# Side-chain replacements in a nanobody against a RelE/ParE toxin

The target is a type II toxin-antitoxin system RelE/ParE family toxin from Xenorhabdus, possibly a single domain of it: MSNIRLTETAVRCLEDIESFNALRLSPQKAIKITESLLRESITAISDDPKRYRFNASLLDLGLFVRERLDIDRGYRVLYEIKDDLIYILLFLSTKQDLTDALYRHQILRSLQ

The starting binder is a nanobody (VHH): EVQLVESGGGLVQAGGSLRLSCVASGIGGYMYTPAWYRQPPGNERDWVATISVALTLYADSVKGRFTVSRDNAKNTLYLQMNSLEPEDTATYYCWDLINEIWGQGTLVTVSS

Here is the predicted structure of the unmutated complex.
Amino acid sequence: MSNIRLTETAVRCLEDIESFNALRLSPQKAIKITESLLRESITAISDDPKRYRFNASLLDLGLFVRERLDIDRGYRVLYEIKDDLIYILLFLSTKQDLTDALYRHQILRSLQ
Amino acid sequence: EVQLVESGGGLVQAGGSLRLSCVASGIGGYMYTPAWYRQPPGNERDWVATISVALTLYADSVKGRFTVSRDNAKNTLYLQMNSLEPEDTATYYCWDLINEIWGQGTLVTVSS
Repeated sequence: MSNIRLTETAVRCLEDIESFNALRLSPQKAIKITESLLRESITAISDDPKRYRFNASLLDLGLFVRERLDIDRGYRVLYEIKDDLIYILLFLSTKQDLTDALYRHQILRSLQ
Repeated sequence: EVQLVESGGGLVQAGGSLRLSCVASGIGGYMYTPAWYRQPPGNERDWVATISVALTLYADSVKGRFTVSRDNAKNTLYLQMNSLEPEDTATYYCWDLINEIWGQGTLVTVSS
């Protein structure tokens, strides 16, 4: 059992992803995509939390946020490790601009 | 350790109503994308309803009669069952995707 926590922002990202895919595909397929993305992210990150590199742009801002790509689904997962807990911060389409998404979701609260 | 405990089952006449509850305990986070399933006597477990991050889905056989809801503050999933039919007789289970666990089940018997 891993100590993974989803932030409120991460849940909102999943809501957006699921709502978009429900319009494009079907409700059943949208839920399947969201469930698969979430489960595979939890599994992969829990298996080796330090395996994935820090996001370079966020590191330049002094934020130690790691990034995993889910290439098959076309999403990236941003997370951090604090005090042996893993916080999933954001799910984002690889086609979206990361800086714009972070600003929109107010994930850049206090930079210092 | 995570446990799911269903309750609210019992004997009811056709046309009646019951409200099932599924309480999660030992959970470090919230229930995400939980579902209700049912197992009629001598049959396989069938999907009933899902309440996901953005969507609520029902099996065709229960649509319009059953309502799933969630109280995140209490880590409790509900199933309101109205206009019950003898074919709804089953043991009802809750399922949590994040932890991949089942509850112990609660028996619903609908008599003619």

Residues are numbered sequentially along each chain, without an antibody numbering scheme. All structures and binding effects here, however plausible, are computed rather than measured.

The site is largely helical. One stretch of the toxin presents V11, L14, E15, E18 and A22, another runs from P27 through I31, E35 and L38 to I42, and a strand supplies L6. The nanobody's CDR2 sits around the toxin's E18 and I31, CDR1 reaches L6, V11 and E35, and CDR3 covers E35 to I42, with a salt bridge from the binder's E100 to the toxin's R39.

Each design makes one replacement in the working design, the best binder so far, and is compared with it.

## T33I

The binder's T33, in CDR1, rests against the target's E35. Replacing it with isoleucine is predicted to be advantageous. I33 keeps that contact and also reaches the target's T34 and L38. Isoleucine is branched like threonine but larger and wholly nonpolar, so it probably covers this helical surface better. T33I enters the working design.

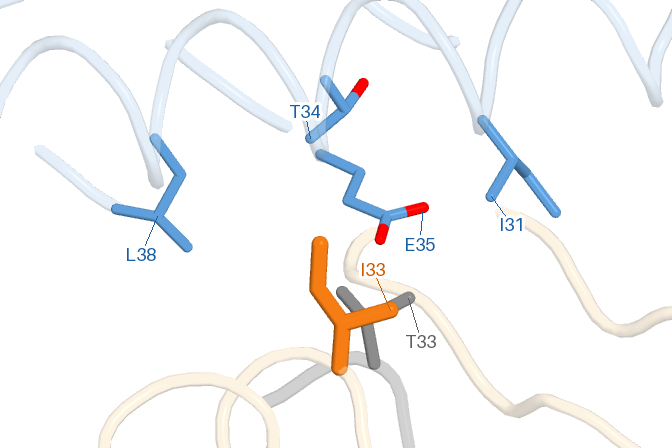
T33I beside the target's I31, T34, E35 and L38, with the old side chain gray, the new one orange and target residues blue, as in all close-ups. Dashes in these pictures mark polar contacts in a single prediction; some don't hold up in repeat predictions, and the text doesn't count them.

## L57T

In CDR2, L57 lies across the target's P27, Q28 and I31. With threonine here, predicted affinity is lower. T57 still touches P27 and I31 but loses Q28, while the backbone of the binder's V53 gains a hydrogen bond to the target's E18. These small changes do not clearly explain the loss. Leucine stays.

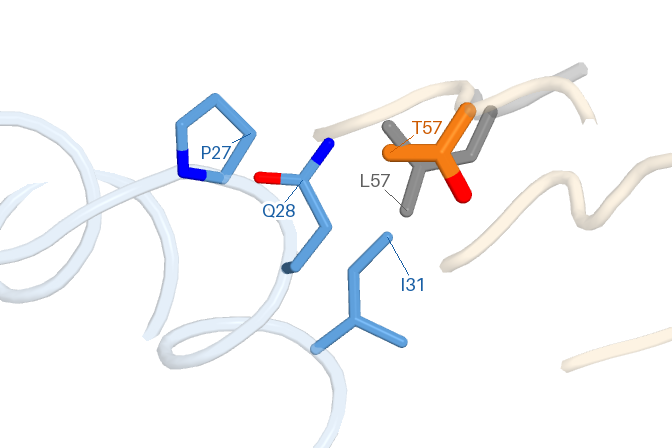
L57T with the target's P27, Q28 and I31.

## L97R

The CDR3 residue L97 contacts the target's E35 in the working design. Arginine is predicted to be tolerated, with no clear gain. R97 forms a salt bridge with E35, and its backbone hydrogen-bonds to the target's R39. Elsewhere, the binder's Y32 gains contact with the target's I42 but loses a hydrogen bond to the backbone of L6. The new charge pair may only repay the cost of desolvating and ordering a long side chain. L97R is not kept.

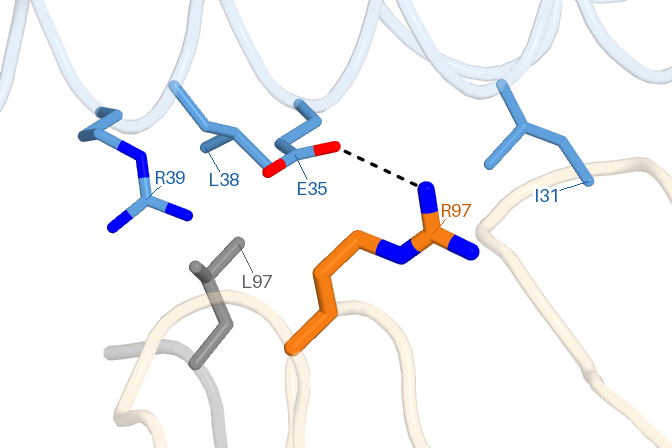
L97R among the target's I31, E35, L38 and R39.

## A54N

A54, in CDR2, nestles against the target's E15 and E18 and hydrogen-bonds to E18 through its backbone. Asparagine is predicted to be severely damaging. Yet N54 keeps those contacts and adds hydrogen bonds to the target's S19 and the backbone of E15. The contacts do not account for this result, though a larger polar group may be costly to fit so near the helix. Alanine remains.

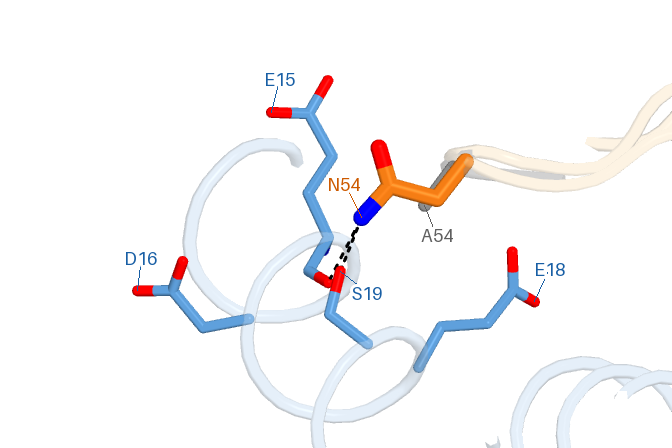
A54N next to the target's E15, D16, E18 and S19.

## L57D

This design puts aspartate in place of the leucine that spans the target's P27, Q28 and I31. Predicted affinity is essentially unchanged. D57 only grazes Q28 and I31, and the binder's L55 loses contact with the target's A22. Since so much contact can go without penalty, position 57 probably contributes little through packing. The working design retains leucine.

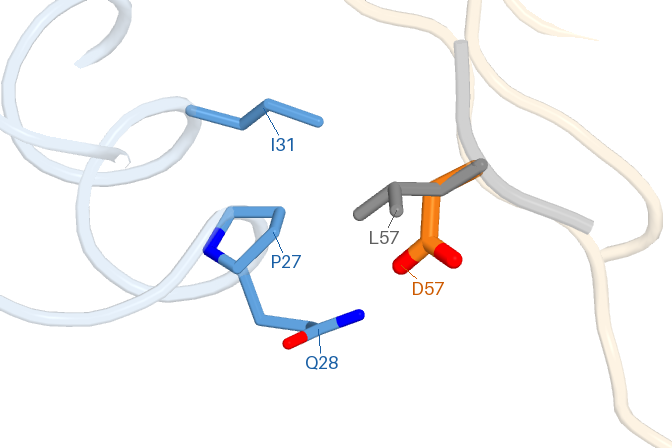
L57D with the target's P27, Q28 and I31.

## S52F

The small CDR2 residue S52 hydrogen-bonds to the target's E18 and touches I31. With phenylalanine, predicted affinity is much lower. The ring contacts E18, I31, T34 and E35, but the hydrogen bond is gone. The binder's I33 also loses the target's T34, and L55 loses A22. A likely reading is that the ring crowds its neighbors while depriving a carboxylate of its partner. Serine stays.

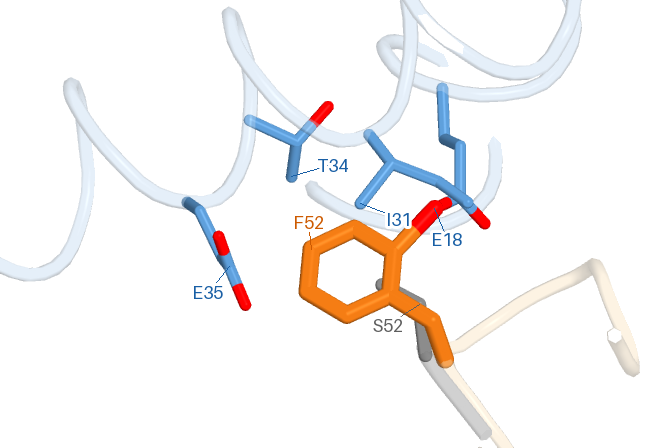
S52F among the target's E18, I31, T34 and E35.

## L55R

L55, also in CDR2, lies against the target's E18, A22, P27 and I31, with a backbone hydrogen bond to E18. The replacement by arginine is predicted to be highly damaging. No reliable binding arrangement emerges, so new contacts cannot be described. Leucine's surroundings are mostly nonpolar and probably suit a charged group poorly, even with E18 nearby. L55R is dropped.

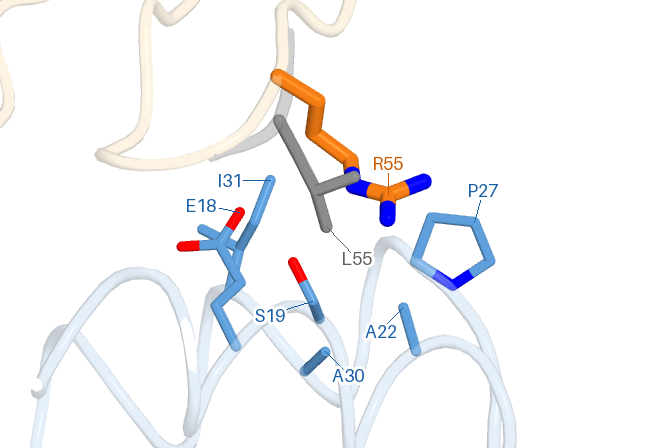
L55R with the target's E18, S19, A22, P27, A30 and I31.

## I98R

In CDR3, I98 touches the target's L38 and I42. Predicted affinity is lower with arginine. R98 leaves those residues and hydrogen-bonds to the target's S2 and the backbones of S2 and I4, while the binder's L97 picks up contact with L38. Polar bonds near a chain end, where water competes, seem a poor exchange for hydrophobic contact. Isoleucine is retained.

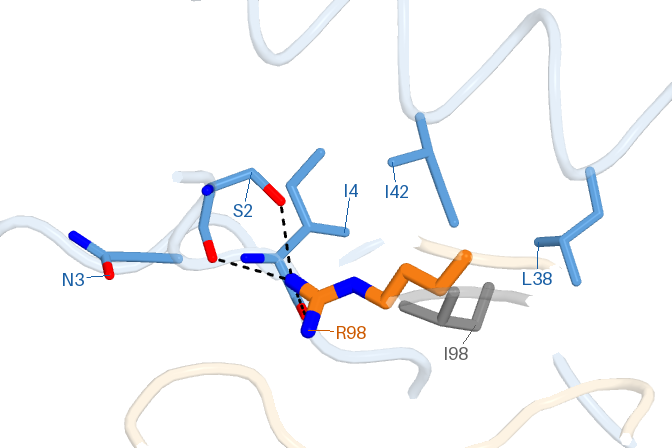
I98R with the target's S2, N3, I4, L38 and I42.

## V53K

The CDR2 residue V53 sits against the target's L14, E15 and E18. Lysine is predicted to be damaging. K53 remains beside both glutamates without forming a salt bridge, and it loses L14. The whole binder shifts: its Y30 meets the target's T7 and E8, its Y32 moves from L6 to L14, and its I33 loses T34. Valine's nonpolar contact with L14 may help seat the nanobody, and V53 stays.

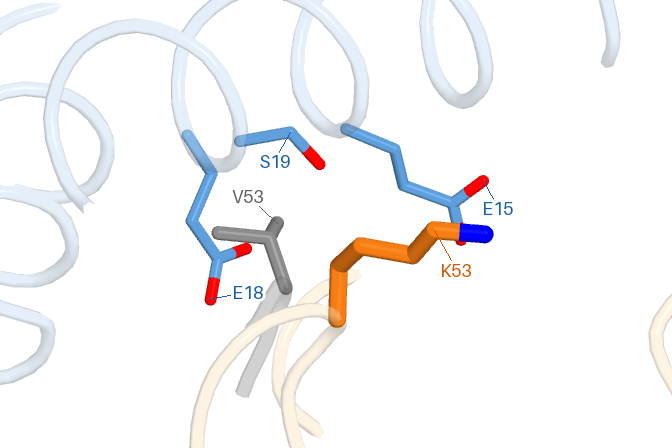
V53K with the target's E15, E18 and S19, the old binder laid onto the new pose.

## V53N

Here asparagine replaces the same valine, which touches the target's L14, E15 and E18. Predicted affinity falls sharply. N53 hydrogen-bonds to the target's S19 and the backbone of E15, but loses L14. The binder again shifts, its Y32 leaving the target's L6 and its I33 leaving T34. Both polar replacements give up L14 and disturb the pose, which supports a need for a nonpolar side chain. Valine is kept.

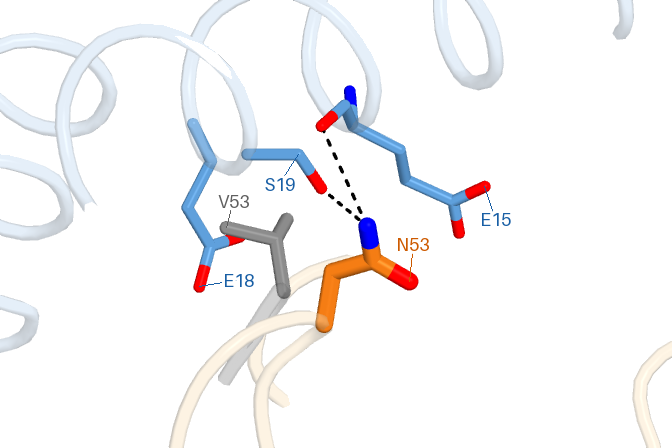
V53N with the target's E15, E18 and S19, the old binder laid onto the new pose.

## S52I

Isoleucine takes the place of S52, the hydrogen-bond partner of the target's E18 and a neighbor of I31. The predicted effect is severely damaging, and the complex cannot be modelled with confidence. Like phenylalanine, isoleucine adds bulk and lacks a hydroxyl, either of which could be responsible. The working design is unchanged.

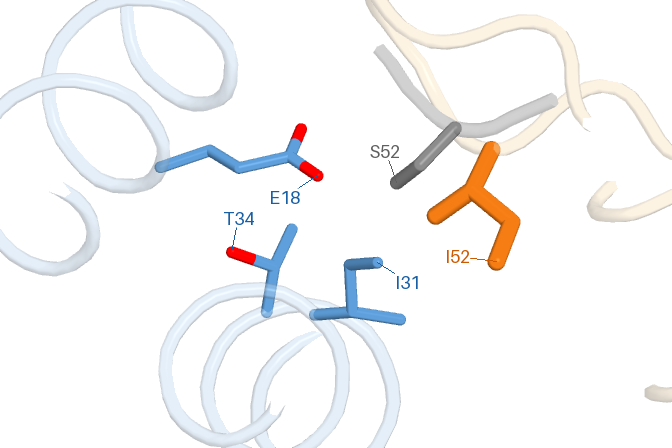
S52I with the target's E18, I31 and T34.

## L57M

Methionine replaces L57 over the target's P27, Q28 and I31. This is predicted to be tolerated, leaving affinity about level. M57 touches Q28 and I31 but not P27, and the binder's Y32 exchanges its hydrogen bond with the target's L6 for contact with I42. A flexible nonpolar chain apparently serves as well as leucine, but it is not adopted.

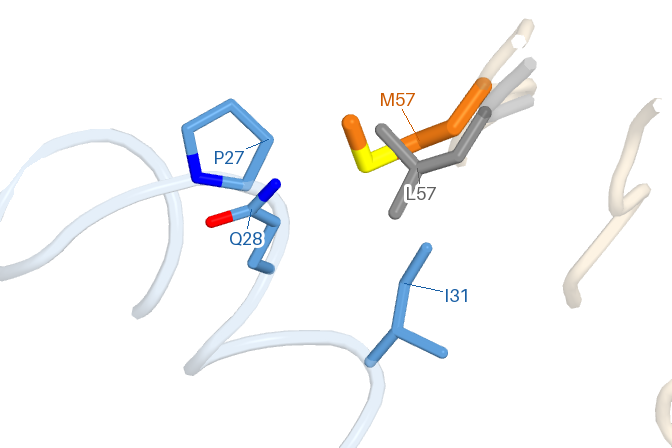
L57M with the target's P27, Q28 and I31.

## L57I

This design swaps L57, in contact with the target's P27, Q28 and I31, for its isomer. Predicted affinity hardly moves. I57 keeps Q28 and I31 and loses P27. With aspartate, methionine and isoleucine all tolerated, the position looks permissive, and neither polarity nor branching alone explains the threonine result. Leucine remains.

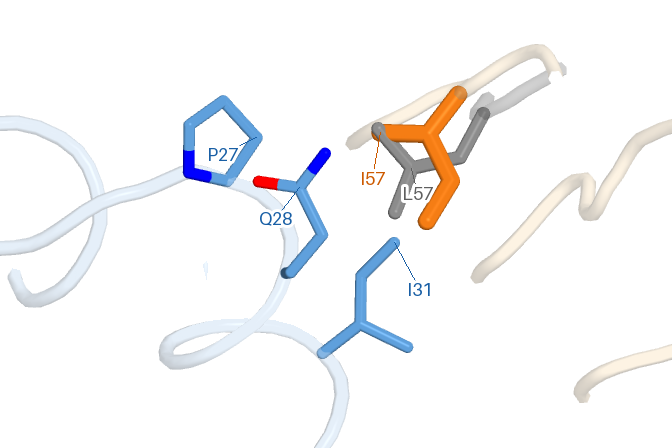
L57I with the target's P27, Q28 and I31.

## N99R

N99, in CDR3, makes no lasting contact with the target. With arginine, predicted affinity is higher. R99 makes no lasting contact either, and the binder's I33 loses its contact with the target's L38, so the contacts leave the gain unexplained. An effect on loop shape or a longer-range attraction to acidic target residues is possible. N99R joins T33I in the working design.

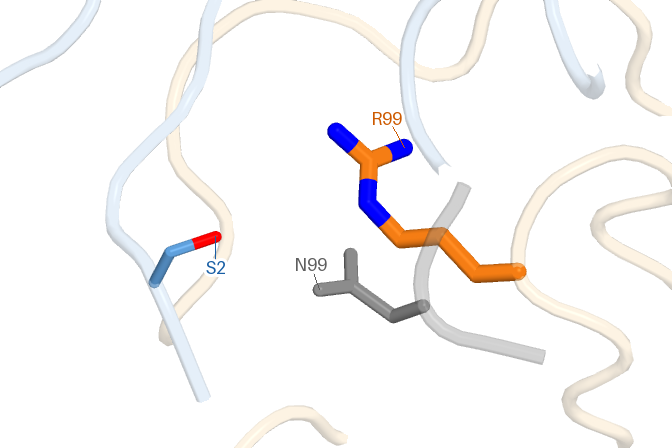
N99R and the target's S2.

## L97A

In the current working design, L97 touches the target's E35 and hydrogen-bonds through its backbone to R39. Trimming it to alanine is predicted to be advantageous. A97 preserves both interactions, and the binder's T50 gains contact with the target's I31. Since long arginine gives no benefit here, a small side chain may let the surfaces settle together more easily. L97A is carried forward.

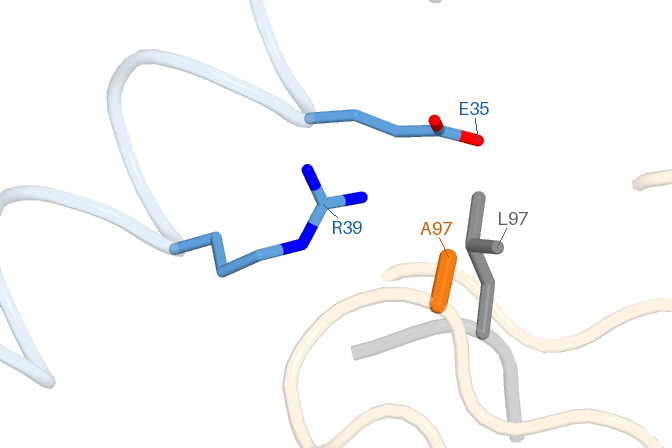
L97A beside the target's E35 and R39.

## S52L

Leucine replaces S52, which still hydrogen-bonds to the target's E18 and touches I31. Predicted affinity is far lower, and the model yields no dependable placement of the binder. All three larger nonpolar residues fare badly here, suggesting a need for small size, the hydroxyl, or both. Serine stays.

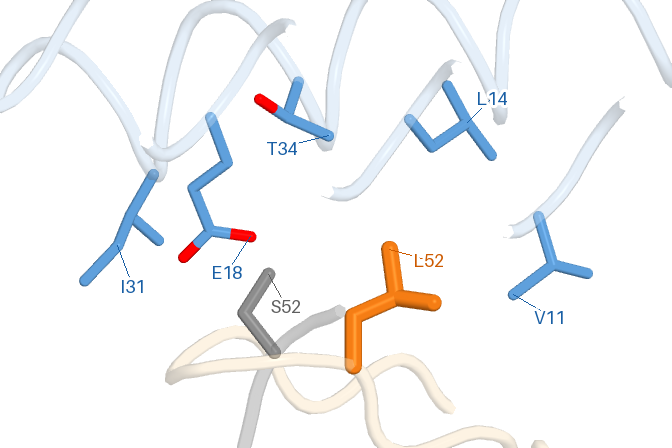
S52L with the target's V11, L14, E18, I31 and T34.

## The final design

The best design overall carries T33I, L97A and N99R: EVQLVESGGGLVQAGGSLRLSCVASGIGGYMYIPAWYRQPPGNERDWVATISVALTLYADSVKGRFTVSRDNAKNTLYLQMNSLEPEDTATYYCWDAIREIWGQGTLVTVSS

Its predicted affinity is much higher than that of the starting nanobody, and its interface is modelled with confidence.

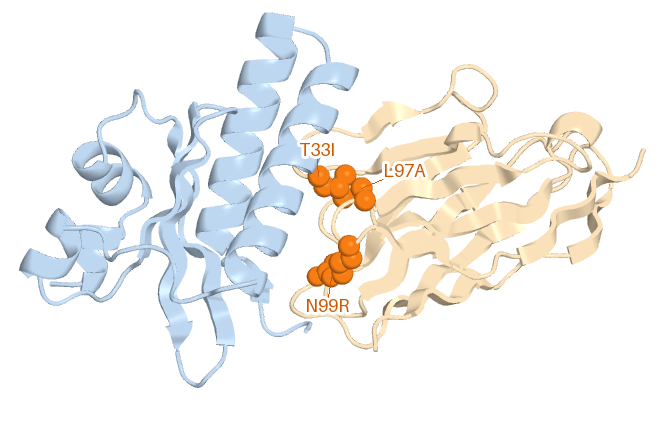
The final complex, with the target pale blue, the binder pale orange and the side chains that differ from the start as orange spheres.

## What this target wants from a binder

The predictions favor preserving the CDR2 segment around the target's E18. That means serine at binder position 52 to hydrogen-bond with E18, compact nonpolar valine at 53 against L14, small alanine at 54, and leucine at 55 against P27 and I31. The backbones of 54 and 55 also bond to E18. Position 57 is more forgiving, although threonine is disfavored.

Along the target's T34 to R39, the predictions favor isoleucine at binder positions 33 and 98 and alanine at 97. Arginine is preferred to asparagine at 99, for reasons that remain unclear. The binder's Y32, against the target's L6 and L38, and E100, paired with R39, also carry the modelled interface, though neither is tested by replacement.

The changes to avoid are bulky nonpolar residues at 52 and polar or charged substitutes at 53, 54, 55 and 98. On this surface, added hydrogen bonds or a salt bridge do not by themselves raise predicted affinity.